# Shaping a minibinder against thiol peroxidase

Our target was thiol peroxidase, an enzyme that reduces peroxides. The site was mostly loops, where hydrophobic side chains lay among charged residues and exposed backbone.

The target sequence: MSQERSGVATFKGSPLTLIGPELKVGDQAPDFTLNKDLLTEVNLSDYAGKVKLISVVPSLDTGVCDAQTRRFNEEAASLGENVVILTVSADLPFAQARWCGAAGVDKVVTLSDYKTNSFGKAYGVLIKEFALDMRSIFVIDANDKITYVEYLAEMTEPPNYETAIQAVKELL

The starting minibinder, 68 residues long: SRAREIYRRFRRALDRGDYEEAKRLIRELMSYNARGGVFTLAEGLYFREMFQFAMAVSRSLKEEFDDI

Every structure and binding outcome here came from prediction, and nothing was measured.

Let's get our bearings. From the binder's third helix, Leu41, Phe47 and Arg48 reached the target loop spanning Leu126 to Leu132, while Phe51 and Met55 met the target's Ser59 to Thr62 stretch. The binder's second helix and its last residue, Ile68, both touched target Phe11. Each variant was compared with the baseline, meaning the best design up to that point.

## 1. L41V and D66S

The first variant combined L41V with D66S, and the predicted effect was strongly negative. Binder Leu41 had rested against target Leu126, Lys128 and Ala131, while Asp66, in the binder's tail, shared a backbone hydrogen bond with target Gly63. The variant could not be placed reliably. Valine may have been too short, but either replacement could have been responsible.

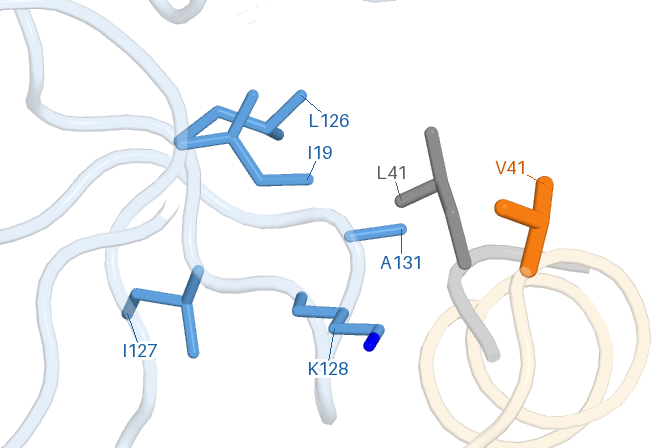
L41V, overlaid on the baseline pose, with the old side chain gray, the new one orange, and target residues including Leu126, Lys128 and Ala131 blue. Each close-up shows one of several predicted models, with close polar atoms joined by dashes; a bond that most other predictions lack is treated as absent in the text.

## 2. L41W and G44H

Together, L41W and G44H were predicted to impair binding severely. Binder Gly44, about a helical turn from Leu41, had skimmed the target from Lys128 to Ala131. No dependable complex emerged. Both replacements added bulk where the helix approached the target, so crowding was a plausible cause.

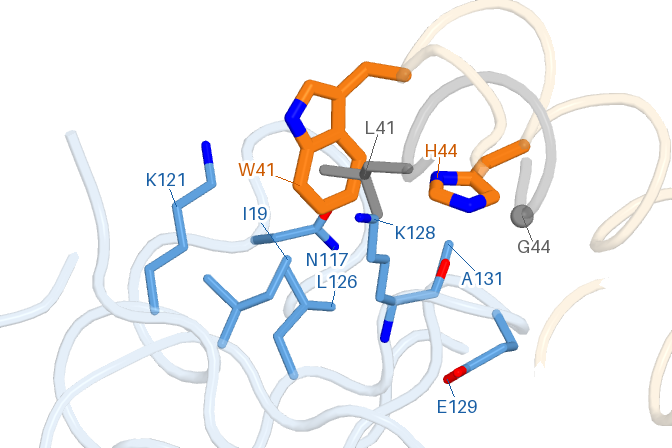
L41W and G44H with target Ile19, Leu126, Lys128, Glu129 and Ala131.

## 3. L41D

For L41D alone, the predicted effect was negative. Leucine's contacts with target Leu126, Lys128 and Ala131 gave way to an uncertain binding arrangement. Burying a carboxylate is costly, which suggested that this position was better served by a hydrophobic side chain.

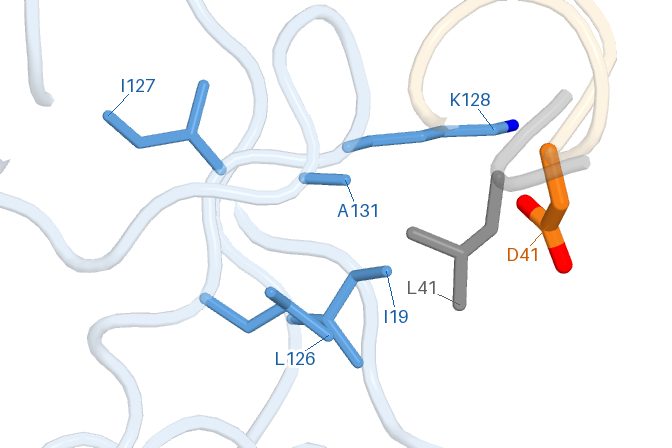
L41D with target Ile19, Leu126, Lys128 and Ala131.

## 4. A34L

A34L was predicted to improve binding greatly. In the binder's second helix, alanine had only grazed target Ser14, whereas leucine settled against both Ser14 and Phe130. Elsewhere, binder Arg48 gained packing with target Tyr114, and binder Asp67 lost touch with target Thr156. The longer nonpolar side chain probably filled space that alanine had left empty. This variant became the baseline.

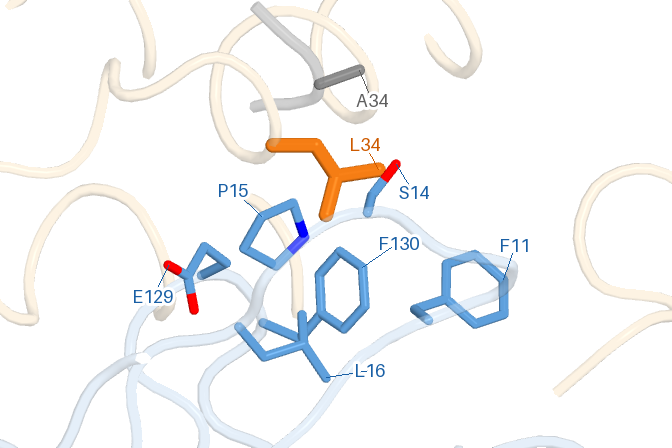
A34L with target Phe11, Ser14 and Phe130, the old binder overlaid on the new pose.

## 5. T40D and R48T

Next came T40D with R48T, and a large negative predicted effect. Look at what binder Arg48 had been doing: it hydrogen-bonded to target Asn117 and the backbone of Tyr114 and Ala131, and lay against Tyr114, Ala131 and Leu132. Threonine bonded only to the target backbone at Phe130 and Ala131. Binder loop position 40 remained peripheral, so the loss of arginine's reach was the likelier cause.

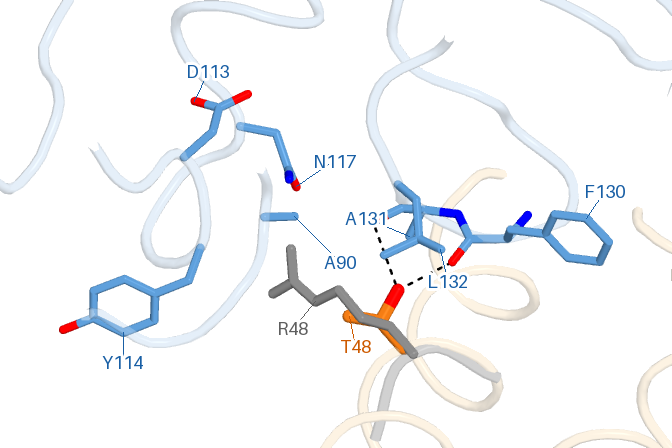
R48T with target Tyr114, Asn117, Phe130 and Ala131.

## 6. R48L and K62Y

Pairing R48L with K62Y was predicted to impair binding sharply. Leucine touched target Ala131 but could supply none of arginine's side-chain hydrogen bonds. In the binder's fourth helix, Lys62 had leaned on target Asp61, while tyrosine merely brushed target Arg98. New contacts elsewhere, including binder Gln52 with target Leu92, apparently did not compensate.

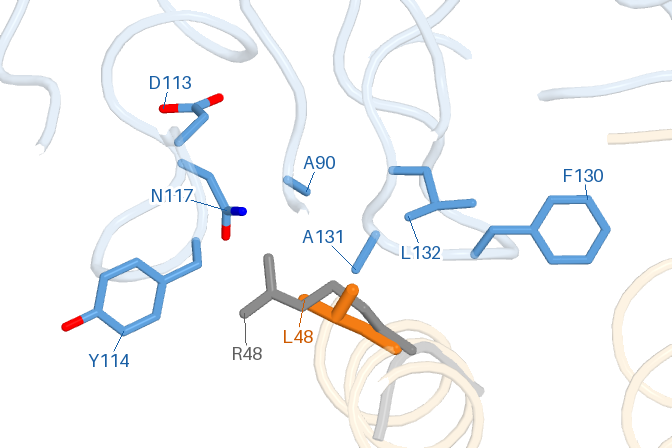
R48L with target Tyr114, Asn117, Ala131 and Leu132.

## 7. T40Y and R48S

With T40Y and R48S, the predicted effect was strongly negative. Binder Thr40 had made only glancing contact with target Lys128, and the variant had no trustworthy placement. Serine was presumably too short to span arginine's network, although the tyrosine may also have contributed.

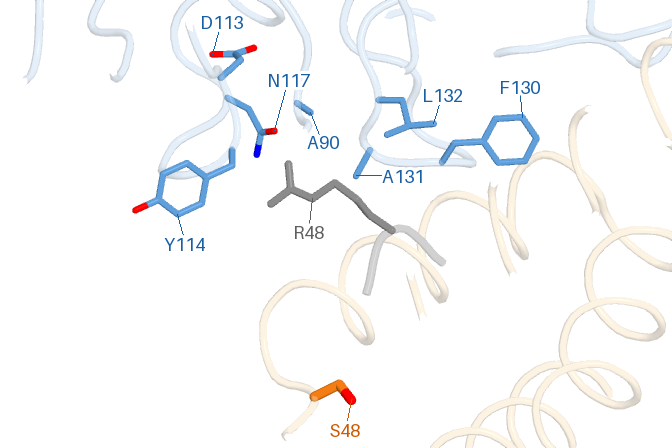
R48S, overlaid on the baseline pose, with target Tyr114, Asn117 and Ala131.

## 8. L41I and I68R

The replacements L41I and I68R were predicted to impair binding heavily. Binder Leu41 had contacted target Leu126 and Ala131, and binder Ile68 had nestled among target Phe11, Pro58, Thr62 and Met155. The new complex was too uncertain to read. A charge may have suited that largely nonpolar patch poorly, and isoleucine's branching may have mattered at position 41.

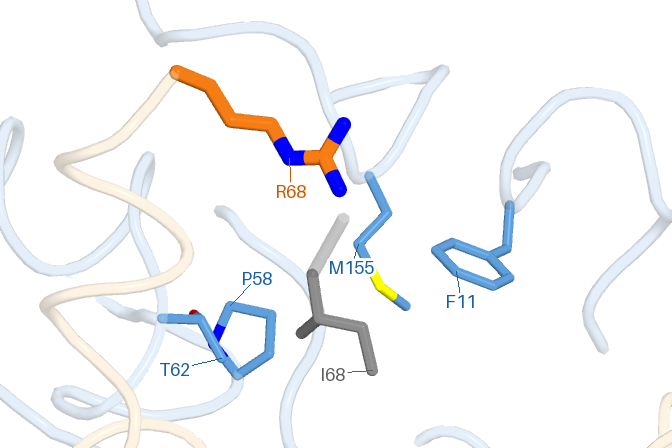
I68R, overlaid on the baseline pose, with target Phe11, Pro58, Thr62 and Met155.

## 9. F53Y and F65L

F53Y with F65L had a positive predicted effect. Binder position 53 had no lasting target contact before or after, and position 65 stayed at the fringe of target Thr62. Binder Lys62 gained a hydrogen bond to the backbone of target Asp61, while binder Ile68 lost its packing against target Thr62. These contacts did not clearly explain the gain. Both replacements were carried forward.

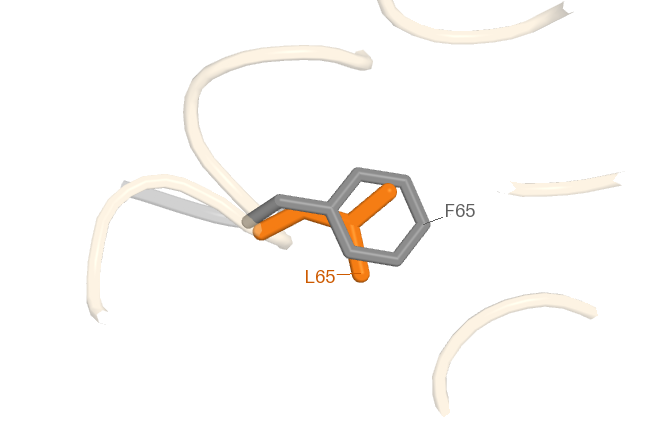
F65L, with no target residue near enough to be drawn.

## 10. F47L

On its own, F47L was predicted to impair binding severely. Binder Phe47 had lain against target Phe130, and with leucine no convincing complex formed. Notice that leucine is hydrophobic too. The size and flat face of the aromatic ring therefore seemed to matter.

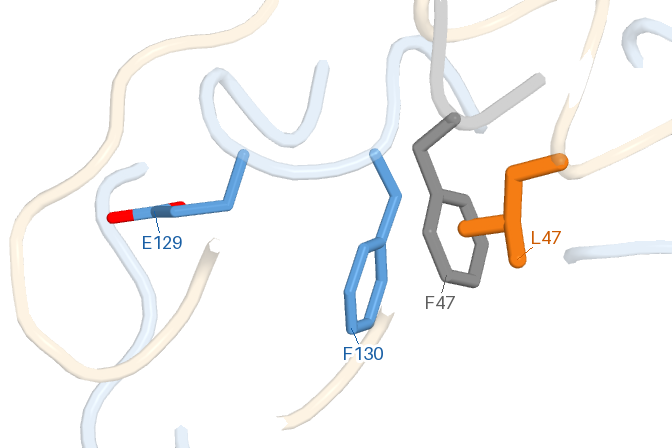
F47L with target Glu129 and Phe130.

## 11. N33A and F39K

The variant carrying N33A and F39K was predicted to improve binding. Alanine gave up the hydrogen bond from binder Asn33 to the backbone of target Glu129, while binder position 39 kept its backbone bond to target Lys128. Binder Met30 and Leu34 gained contact with target Phe11, and binder Leu41 with target Ile19. Better nonpolar packing may have outweighed the lost bond, though neither replacement could be credited alone. Both entered the baseline.

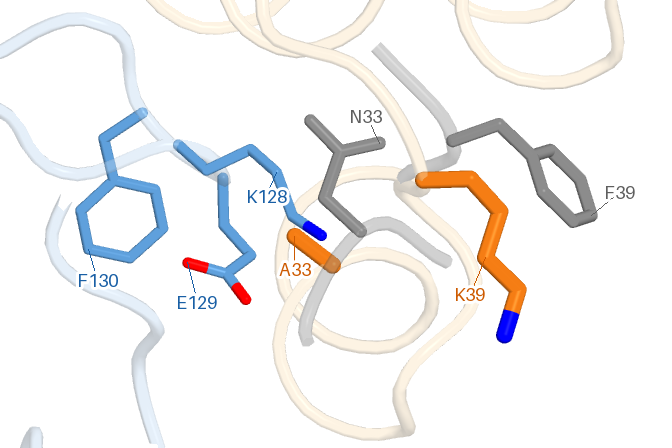
N33A and F39K with target Lys128, Glu129 and Phe130.

## 12. G44P and F47Y

For G44P with F47Y, the predicted effect was strongly negative. Both binder positions had faced the loop around target Phe130, and the variant found no reliable seat. Proline may have distorted the third helix, or tyrosine's hydroxyl may have fitted poorly beside the target ring.

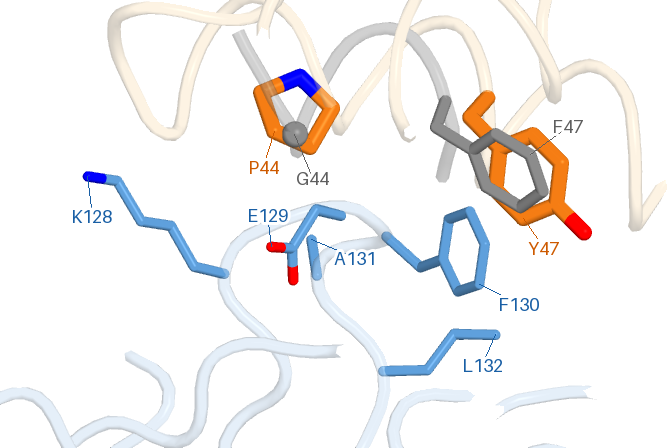
G44P and F47Y with the target stretch from Lys128 to Leu132.

## 13. M55H and I68L

M55H and I68L together were predicted to impair binding. Histidine, like methionine, touched target Asp61. Leucine preserved the tail's contacts with target Phe11, Met155 and Thr62, and even added Phe130. The contacts did not explain the decline, a reminder that touching more of the target need not help.

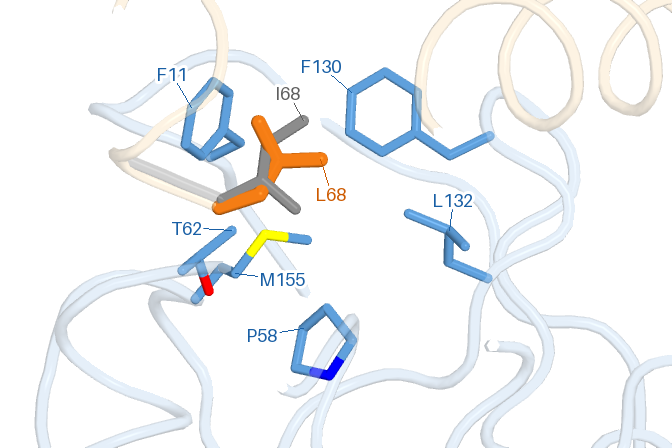
I68L with target Phe11, Thr62, Phe130 and Met155.

## 14. A33H and G44N

A33H plus G44N produced a large negative predicted effect. Histidine hydrogen-bonded to the backbone of target Glu129, and asparagine to that of target Lys128 while pressing against Phe130 and Ala131. But binder Val38 lost target Glu129, binder Leu45 lost target Ala131, and binder Arg48 lost its bond to target Tyr114. One reading was that a side chain at position 44 pushed its neighbors out of place.

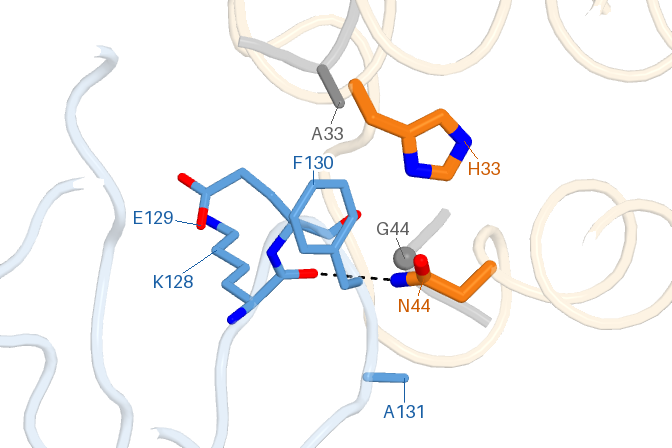
G44N and A33H with target Lys128, Glu129, Phe130 and Ala131.

## 15. V38N and R48Y

Combining V38N and R48Y was predicted to impair binding greatly. Val38, in a binder loop, had rested on target Glu129, and the variant's placement was unresolved. A rigid tyrosine probably could not reproduce arginine's hydrogen bonds, although losing valine may have added to the cost.

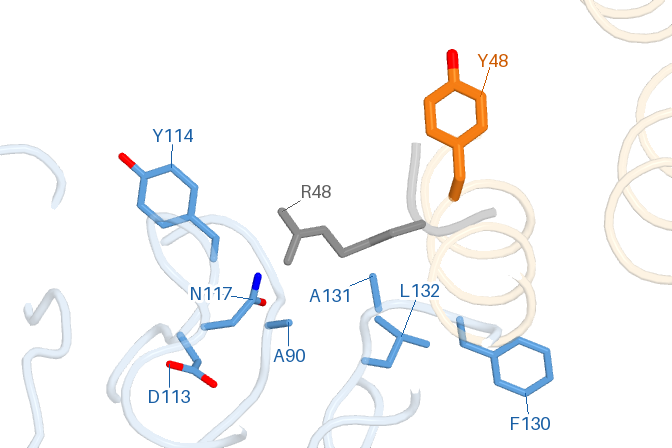
R48Y, overlaid on the baseline pose, with target Tyr114, Asn117 and Ala131.

## 16. F47M

The predicted effect of F47M was negative. Methionine kept the contact with target Phe130, and the setback was milder than leucine's had been against an earlier baseline. Its longer, flexible chain may have imitated the ring better, while still falling short of phenylalanine.

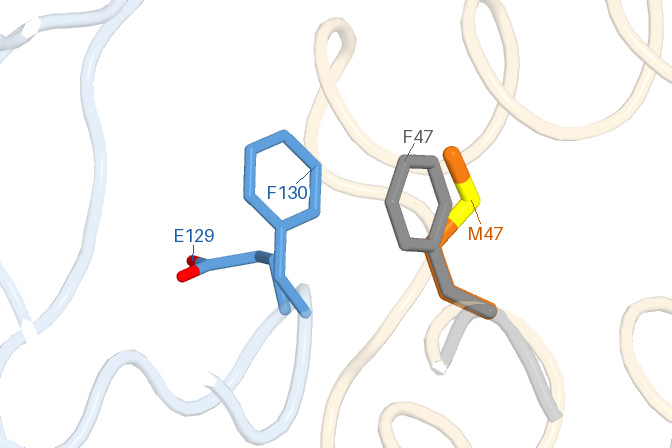
F47M with target Glu129 and Phe130.

## 17. D66P and I68R

D66P with I68R was predicted to impair binding sharply. Neither new residue held on to the target, so binder position 68 lost target Phe11, Met155 and Thr62. Binder Lys62 also lost its bond to target Asp61, and a new salt bridge from binder Arg59 to that aspartate did not rescue the variant. The tail seemed to have loosened, through proline's rigidity, arginine's charge or both.

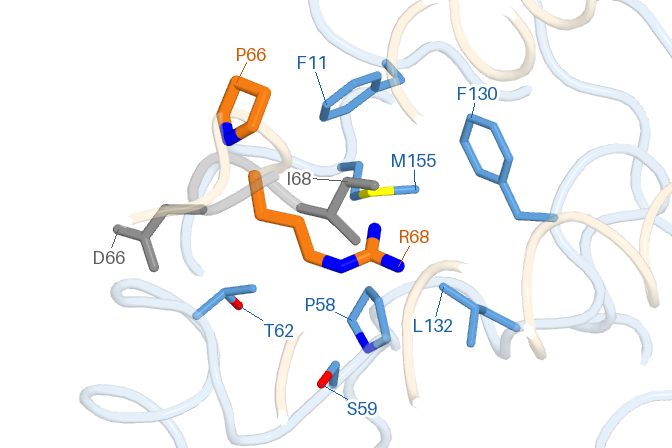
I68R and D66P with target Phe11, Pro58, Thr62 and Met155.

## 18. M55Q

For M55Q, the predicted effect was essentially neutral. Glutamine traded methionine's packing against target Asp61 for a hydrogen bond to target Ser59. Other contacts appeared, including a salt bridge between binder Lys62 and target Asp61. The cost of taking polar groups out of water may have offset these gains, and the baseline kept methionine.

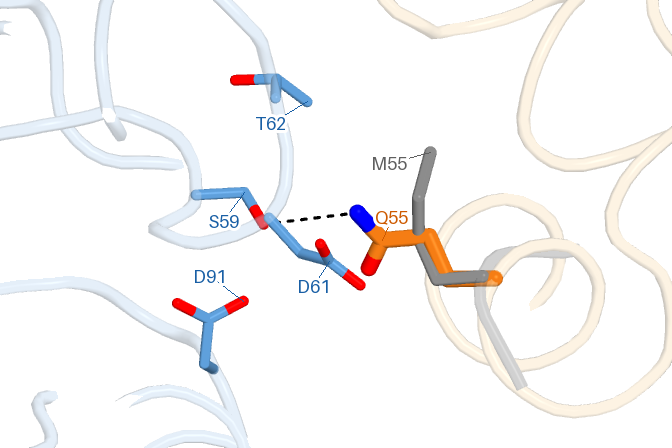
M55Q with target Ser59, Asp61, Thr62 and Asp91.

## What this target wanted from a binder

The best design was variant 11, which carried N33A, A34L, F39K, F53Y and F65L. It was predicted to bind far better than the start, with a confidently modelled interface.

Its sequence: SRAREIYRRFRRALDRGDYEEAKRLIRELMSYALRGGVKTLAEGLYFREMFQYAMAVSRSLKEELDDI

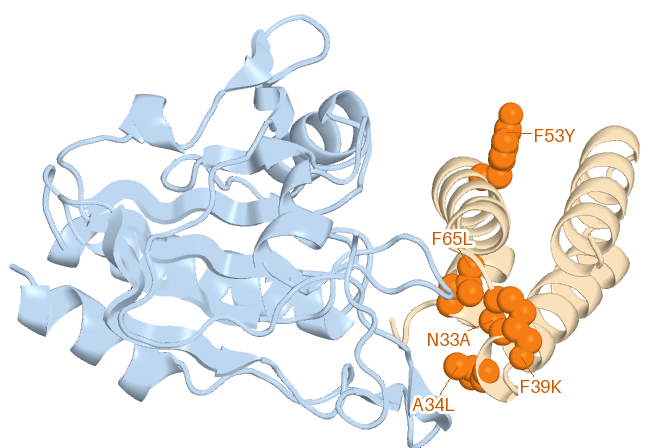
The whole final complex, with the target pale blue, the binder pale orange, and side chains that differ from the start as orange spheres.

So what should we take away? The predictions favored hydrophobic packing around target Phe11 and Phe130. The cleanest evidence came from single replacements in the binder: leucine far outperformed alanine at 34, and phenylalanine beat both leucine and methionine at 47. At binder position 41, facing target Ile19, Leu126 and Ala131, leucine was preferred to aspartate.

Paired replacements gave less direct evidence. They favored arginine at binder position 48, long enough to hydrogen-bond with target Tyr114, Asn117 and Ala131. They also favored glycine at binder position 44, where room seemed scarce, and isoleucine at 68, against target Phe11 and Met155. Binder position 55 was more forgiving, accepting methionine or glutamine.

To follow these predictions, keep that nonpolar core and the arginine beside it. Avoid charge at binder positions 41 and 68, bulk or proline at 44, and new hydrogen bonds that come at the expense of the contacts already holding the third helix in place.